The target is a CheY-like chemotaxis protein from Arcicella.

Target sequence: MKLNLLIVDDDKMVQTLHSIIAKKSGLTDSPINFADGQQAFDFIVNNHGDDAYLILLDINMPIMNGWELLEALQKQALKNQIYVVMVSSSIDQHDLDKASTYEQVISYVSKPLTKDILEGLKAQPQVKHFFEN

Starting nanobody binder, numbered sequentially along the chain: QVQLQESGGGLVQPGGSLRLSCAASGFISPFSFLNWVRQAPGEGREWVSSISVKNGNTYYADSVKGRFTIARDNVKNTLYLLMDSLKSDDTAVYYCARGPDYGSSNVDYFESWGQGTQVTVSS

Folding the sequences together gives this model.
């Protein structure tokens, strides 16, 4: 079972920064970038394997925003293990509370992400087995 | 902001039981973990158990699995560690600790710590 890191953010500079940090943190050698939720959704639902996904998901995006992507994935009842880190320009208590209601969401963080945050997230019990060995 | 205070430690014979409590005050992110960590004399800190604030899922180190139970009372905002079948190896100072707001069970990233409570299992 392969873990795919998806970076879903309409800001190209954020995509580049988070790709670099994800590689340096050992999350993946090959992060996959999408500029909107619809592209990420199509990628995930067209995958026929049992791959797992870790998604660094921006809230505010055009076409399909972060919340809409979460809802769409939940409706699909996919067999794939999906783990979401919600990413925002600033921490908002209402969004924090909302994010915590989604079973797939494992974190809510301000951007830009740091190496320490990603290394700490690798130790979450739900995902740490992807990074051991 | 978050304050943690352990209690319930003591002297117990091998095979005995103890319940540790940790009173928590202040805001705790739903994405954080609440944790028990122990430190034996001359040793580094060893992660023992975690509970997810968001969903209550529990996690244990292999050395304590099946013998220890972590639990949380959301009303009293109190974390518990129920320790059964205690062994001399369990002798340590036990700390409760809060992980970072973004969520991690890595001891190196824990942000708030209690003062600790001594557990001694007589050999």
């Amino acid at each position: 079972m392969k873990l795919n890191l998806l970076i879903v953010d309409d800001d190209k500079m954020v995509q580049t920064l988070h790709s670099i940090i994800a590689k340096k943190s050992g999350l993946t050698d090959s992060p996959i970038n999408f500029a909107d939720g619809q592209q990420a959704f199509d990628f995930i639902v067209n995958n026929h394997g049992d791959d797992a996904y870790l998604i660094l998901l921006d809230i505010n995006m055009p076409i399909m925003n972060g919340w809409e992507l979460l809802e769409a994935l939940q409706k699909q009842a996919l067999k794939n293990q999906i783990y979401v880190v919600m990413v925002s320009s600033s921490i908002d208590q209402h969004d924090l509370d909302k994010a915590s209601t989604y079973e797939q969401v494992i974190s809510y963080v301000s951007k830009p992400l740091t190496k320490d945050i990603l290394e700490g997230l690798k130790a979450q019990p739900q995902v740490k087995h992807f990074f051991e060995n | 902001q978050v304050q943690l205070q352990e209690s319930g430690g003591g002297l117990v014979q091998p095979g005995g039981s103890l319940r540790l409590s940790c009173a928590a005050s202040g805001f705790i992110s739903p994405f954080s973990f609440l944790n028990w960590v122990r430190q034996a004399p001359g040793e580094g800190r060893e992660w023992v158990s975690s509970i997810s604030v968001k969903n209550g899922n529990t996690y244990y180190a292999d050395s304590v699995k099946g013998r220890f139970t972590i639990a949380r009372d959301n009303v009293k905002n109190t974390l518990y560690l129920l320790m059964d079948s205690l062994k001399s190896d369990d002798t340590a100072v036990y700390y409760c600790a809060r992980g970072p707001d973004y969520g991690s069970s890595n001891v190196d990233y824990f942000e708030s710590w209690g003062q600790g409570t001594q557990v001694t299992v007589s050999s």

All structures and binding effects here are predictions from modelled interfaces, not measurements.

What happens when the binder receives Ser52→Trp + Asp101→Asn?

Result: The pair is predicted to stabilize the complex, and this mutant becomes the template for further substitutions. Ser52 in CDR2 has no lasting contact, whereas the larger Trp reaches target Ile106 and Gln126. Position 101 in CDR3 makes no steady contact either way, but may still contribute.

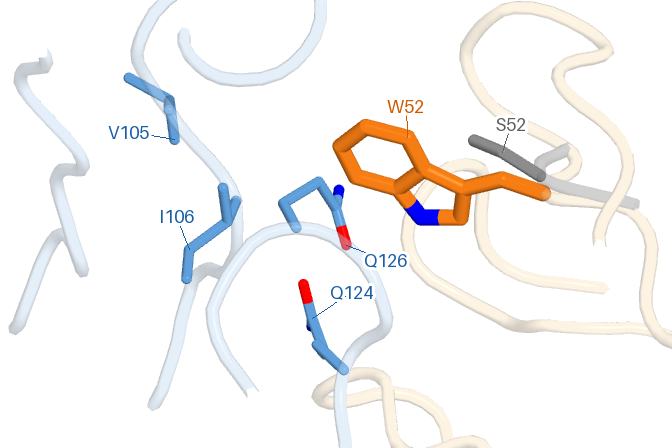
Ser52→Trp, with the old side chain gray, the new one orange, and target Ile106, Gln126 and neighbors blue. These views use one predicted model apiece and draw its polar contacts as dashes; the description keeps to bonds found in a majority of the models.

How does Phe31→Met + Tyr109→His fare?

Result: It is predicted to be strongly deleterious, with no reliable binding geometry. In the template, Phe31 in CDR1 nestles among target Leu96, Ala99, Ser100 and Val105 through Tyr108, while Tyr109 in CDR3 hydrogen-bonds to target Glu119. Losing either side chain could be responsible.

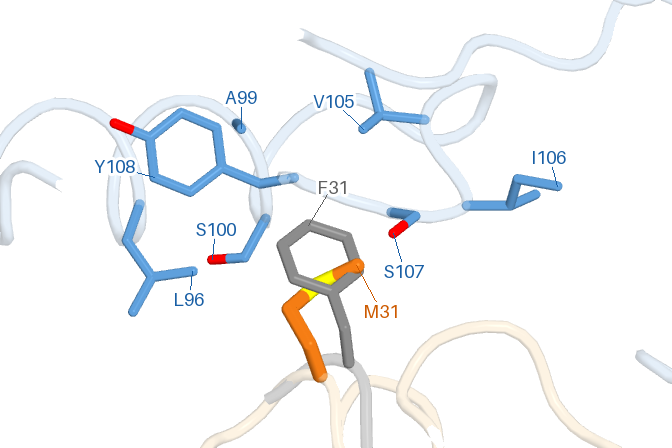
Phe31→Met overlaid on the template pose, with target Leu96, Val105 and Tyr108.

What does Tyr59→Phe + Tyr109→Gly do?

Result: This mutant is expected to be a much weaker binder. Phe59 in CDR2 still rests on target Pro125, but Gly109 gives up the tyrosine's contacts with target Asp116, Glu119 and Gly120. The binder shifts, and its Tyr102 leaves target Ser107 and Val109, suggesting that side chain 109 helps position CDR3.

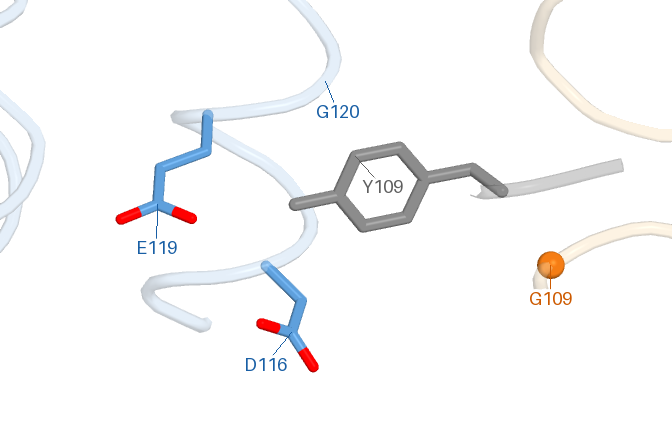
Tyr109→Gly with target Asp116, Glu119 and Gly120.

What about Tyr59→Lys + Ser105→Asn?

Result: The predicted effect is strongly negative, and the binder cannot be placed with confidence. The template's Tyr59 lies against target Pro125, and its Ser105 hydrogen-bonds to the backbone of target Ala123. A charged lysine may suit the nonpolar proline ring poorly, though its effect is not isolated.

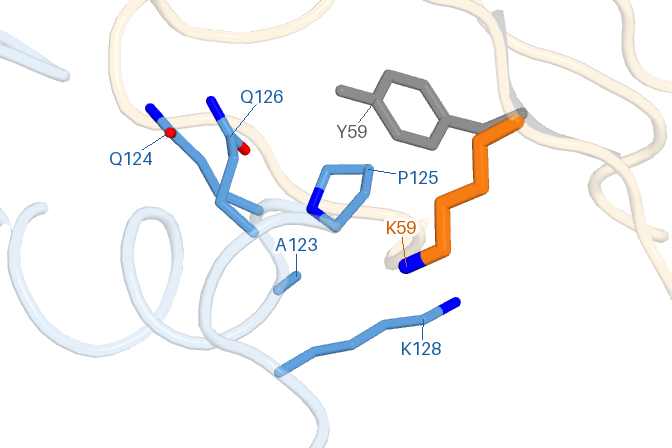
Tyr59→Lys overlaid on the template pose, around target Pro125.

How does CDR3 respond to Tyr102→Ser + Gly103→His + Asn106→Tyr + Tyr109→Leu?

Result: The set is predicted to destabilize the complex. Binder Tyr102 covers a hydrophobic patch of target Val109, Ile117, Gly120 and Leu121, whereas Ser102 and His103 only graze the target. Leu109 retains contact with target Asp116 alone. Tyr106 adds a hydrogen bond to the backbone of target Glu119, apparently too little to compensate.

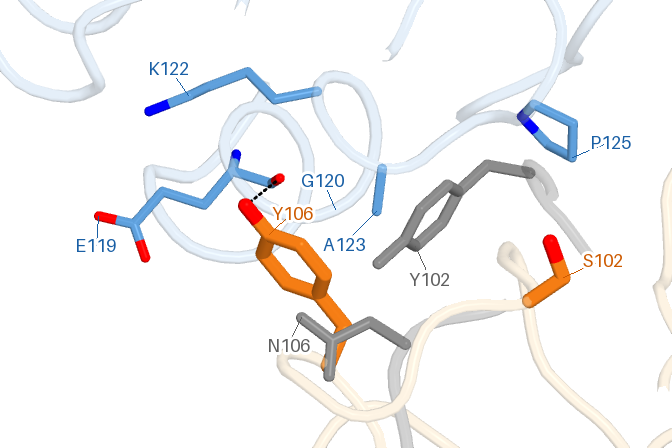
Tyr102→Ser + Asn106→Tyr, with the old binder overlaid on the new pose, beside target Glu119, Ala123 and Pro125.

What follows from Phe31→Leu + Gly103→Asp?

Result: The pair is expected to hurt badly, and no trustworthy pose emerges. Leucine may underfill the site of the binder's Phe31 ring, while aspartate adds charge where its Gly103 backbone hydrogen-bonds to target Gln124.

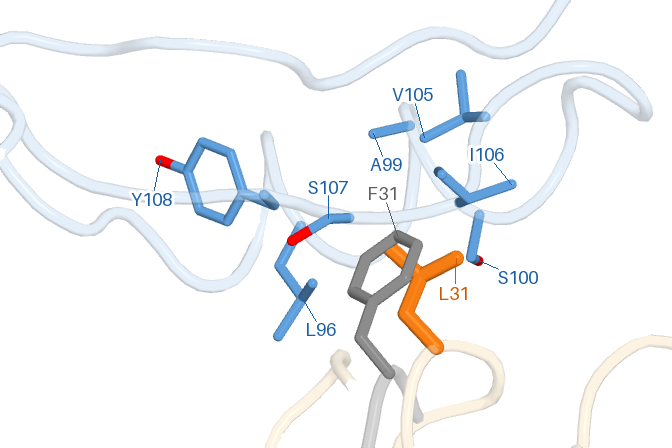
Phe31→Leu with target Leu96, Ala99 and Val105 through Tyr108.

What is the effect of Trp52→Ile + Tyr102→Met?

Result: A far weaker binder is predicted, with its placement uncertain. Both substitutions remove binder rings, one from target Ile106 and Gln126, the other from the patch around target Ile117. Since both replacements are nonpolar, hydrophobicity alone seems insufficient for at least one site.

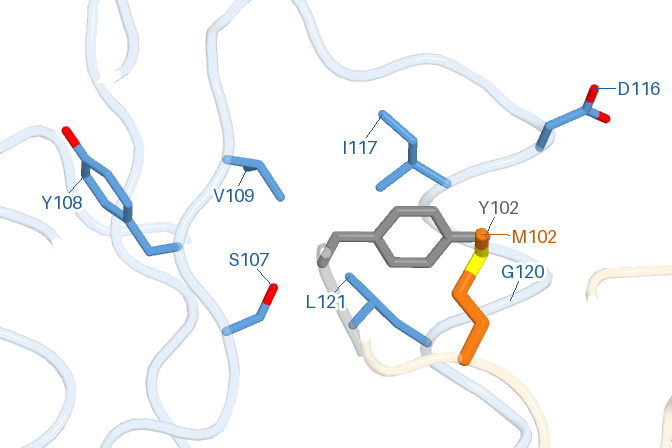
Tyr102→Met overlaid on the template pose, with target Val109, Ile117 and Leu121.

How does Phe31→Leu + Tyr59→Ser compare with the template?

Result: It is predicted to destabilize the complex severely. Leu31 touches target Ser100, Val105 and Ser107 but misses Leu96, Ala99, Ile106 and Tyr108, which phenylalanine reaches. Ser59 loses hold of target Pro125. The reduced nonpolar packing probably outweighs new backbone hydrogen bonds from CDR3.

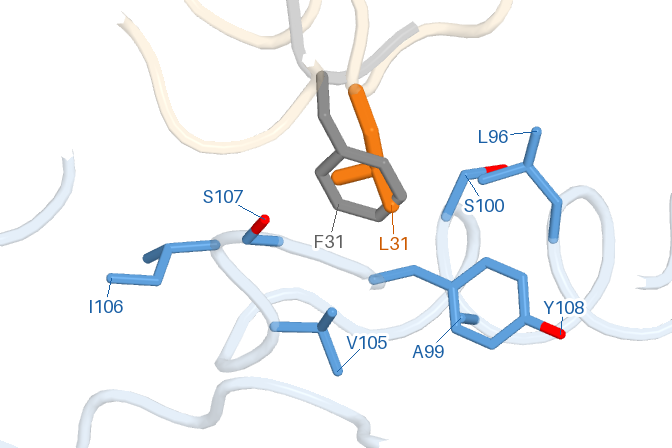
Phe31→Leu with target Leu96, Ser100, Val105 and Ser107.

What happens with Trp52→Ser + Ser104→Thr?

Result: The predicted effect is sharply negative, with no dependable structure to explain it. The tryptophan that meets target Ile106 is gone, and threonine adds a methyl group where binder Ser104 hydrogen-bonds to the backbone of target Gly120, possibly crowding that spot.

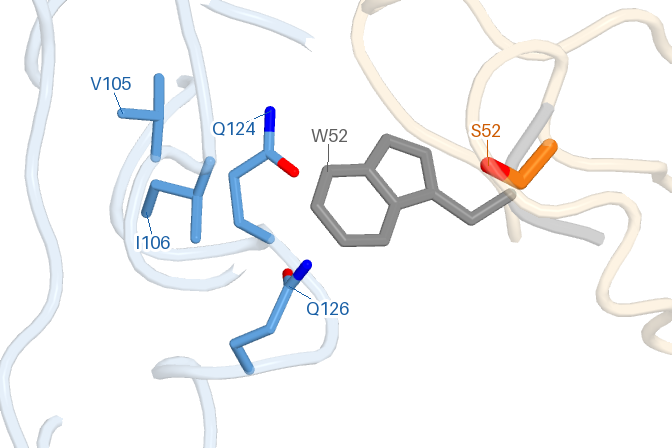
Trp52→Ser with target Ile106, Gln124 and Gln126.

And with Trp52→Ser + Ser105→Thr?

Result: This pair is predicted to be roughly neutral, so the template stays. Ser52 loses the tryptophan's contacts, while Thr105 keeps the hydrogen bond to target Ala123 and adds packing against Pro125. Either Trp52 is dispensable or Thr105 offsets its loss, which casts suspicion on Ser104→Thr in the previous mutant.

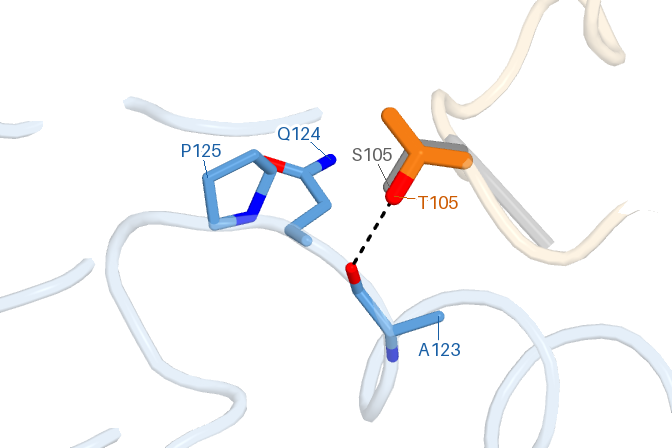
Ser105→Thr with target Ala123, Gln124 and Pro125.

What does Trp52→Tyr + Tyr59→Ile do?

Result: It is expected to hurt greatly. Tyr52 trades packing for a hydrogen bond to the backbone of target Ile106, and Ile59 stays on target Pro125. CDR3 gains hydrogen bonds through Asn101 and Tyr109 but loses those from Tyr102 to target Ser107 and Gly103 to target Gln124. These mixed changes do not clearly explain so large a loss.

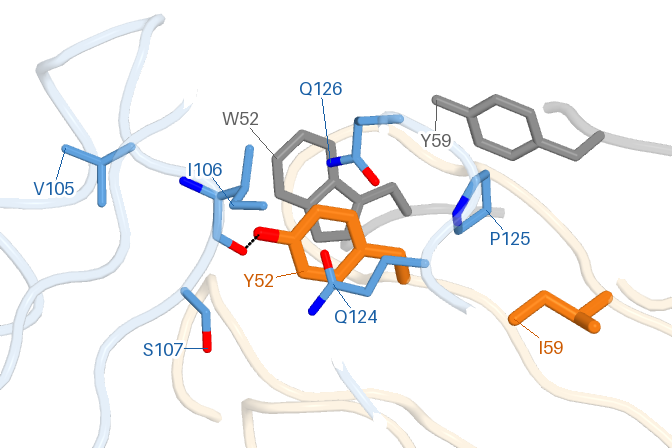
Trp52→Tyr + Tyr59→Ile with target Ile106, Pro125 and Gln126.

How does Phe31→Trp + Tyr59→Pro fare?

Result: The pair is predicted to be highly deleterious, leaving the binding mode unresolved. Tryptophan may be too bulky for the site between target Leu96 and Tyr108, and proline may distort the binder backbone facing target Pro125.

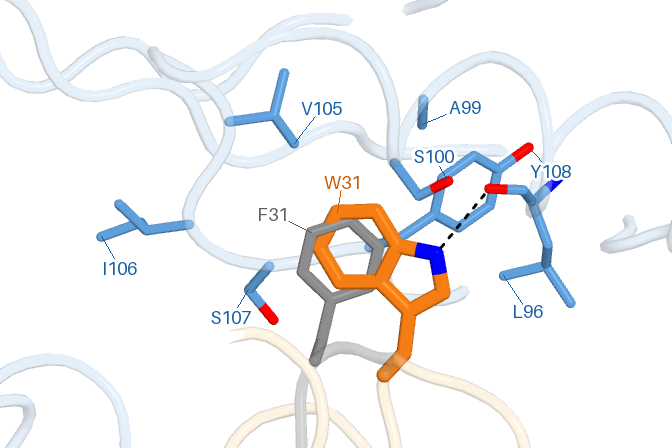
Phe31→Trp with target Leu96, Ala99, Val105 and Tyr108.

What about Tyr59→Ile + Gly103→Phe?

Result: This mutant is expected to be a stronger binder and becomes the template. Ile59 preserves contact with target Pro125. Phe103 keeps the backbone hydrogen bond to target Gln124 and adds packing against Ala123, a plausible source of the gain. Binder Asn101 now hydrogen-bonds to target Ser107 and Tyr108, as binder Tyr102 releases target Ser107 and Val109. Ile59 is evidently tolerated here, so its earlier poor showing may reflect its pairing with Tyr52.

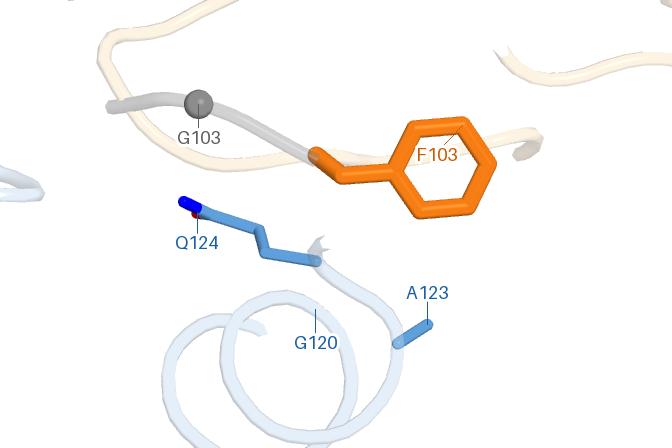
Gly103→Phe with target Gly120, Ala123 and Gln124.

What is the effect of Asn57→Asp + Ser105→Tyr?

Result: The predicted effect is about neutral, and the template is kept. Asp57 in CDR2 remains against target Pro125 and adds a hydrogen bond to Gln126. Tyr105 reaches target Ala123, whereas this template's Ser105 has no stable partner. The extra contacts bring no clear benefit, perhaps because burying polar groups has a cost.

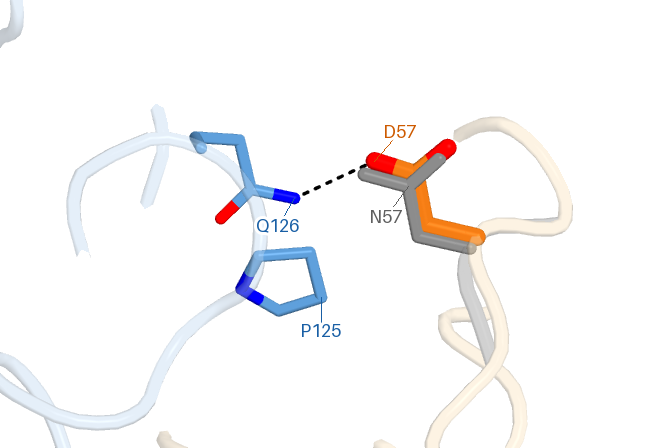
Asn57→Asp with target Pro125 and Gln126.

What happens with Phe27→Tyr + Asn57→Asp + Ser105→Tyr + Tyr109→Leu?

Result: The set is predicted to be beneficial and is carried forward. Tyr27 in CDR1 retains the packing against target Gln93 and Leu96 and gains a hydrogen bond to Asp97, presumably through its hydroxyl. Asp57 again bonds to target Gln126, Tyr105 has no persistent contact, and Leu109 touches target Asp116 without the tyrosine's hydrogen bond. Because the substitutions at 57 and 105 are neutral together, the gain probably involves Tyr27, Leu109 or both.

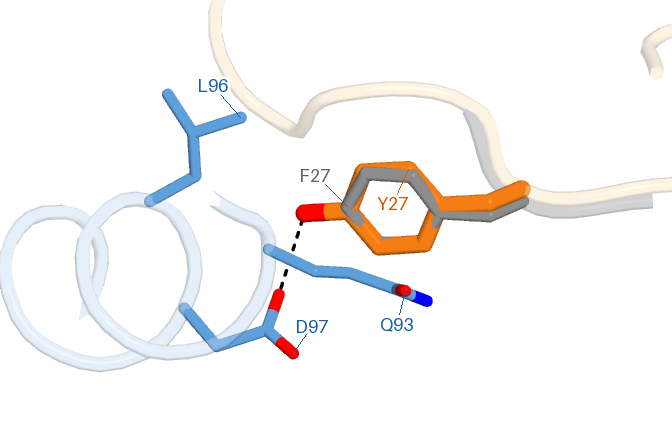
Phe27→Tyr with target Gln93, Leu96 and Asp97.

The best design overall carries Phe27→Tyr + Ser52→Trp + Asn57→Asp + Tyr59→Ile + Asp101→Asn + Gly103→Phe + Ser105→Tyr + Tyr109→Leu. Its interface is modelled with confidence, and it is expected to be a much stronger binder than the starting nanobody.

Final sequence: QVQLQESGGGLVQPGGSLRLSCAASGYISPFSFLNWVRQAPGEGREWVSSIWVKNGDTIYADSVKGRFTIARDNVKNTLYLLMDSLKSDDTAVYYCARGPNYFSYNVDLFESWGQGTQVTVSS

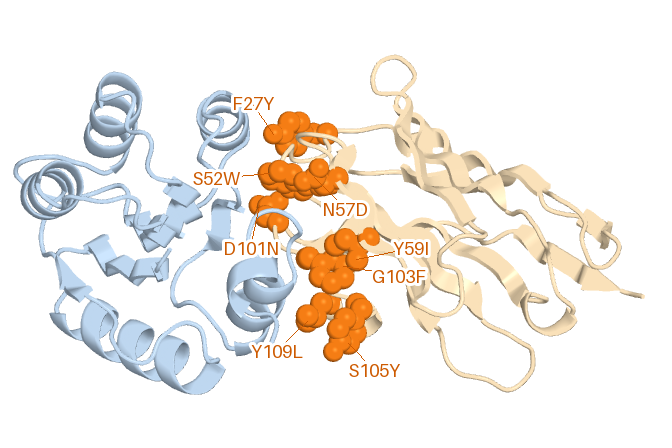
The final complex, with the target pale blue, the binder pale orange and side chains that differ from the start as orange spheres.

What does this target want from a binder?

The predictions favor broad nonpolar packing edged with hydrogen bonds. In CDR1, they favor Phe31 between the target's Leu96 helix and Tyr108 strand, with Pro30 and Tyr27 along that helix. In CDR2, they favor a sizeable hydrophobic residue at 59, such as Ile or Tyr, against target Pro125. Trp52 covers target Ile106 but appears replaceable in one setting, while Lys54, never varied, hydrogen-bonds to the target backbone. In CDR3, the preferred arrangement has Asn101 bonding to the target strand, aromatic Tyr102 by target Ile117, Phe103 on target Ala123 and Gln124, and Leu or Tyr at 109 against target Asp116.

The predictions disfavor mutants carrying Met, Leu or Trp at binder position 31, Ile or Tyr at 52, Lys, Ser or Pro at 59, Ser or Met at 102, Asp or His at 103, Thr at 104, or Gly or His at 109. Each appears only alongside other substitutions, so these are cautions rather than isolated effects.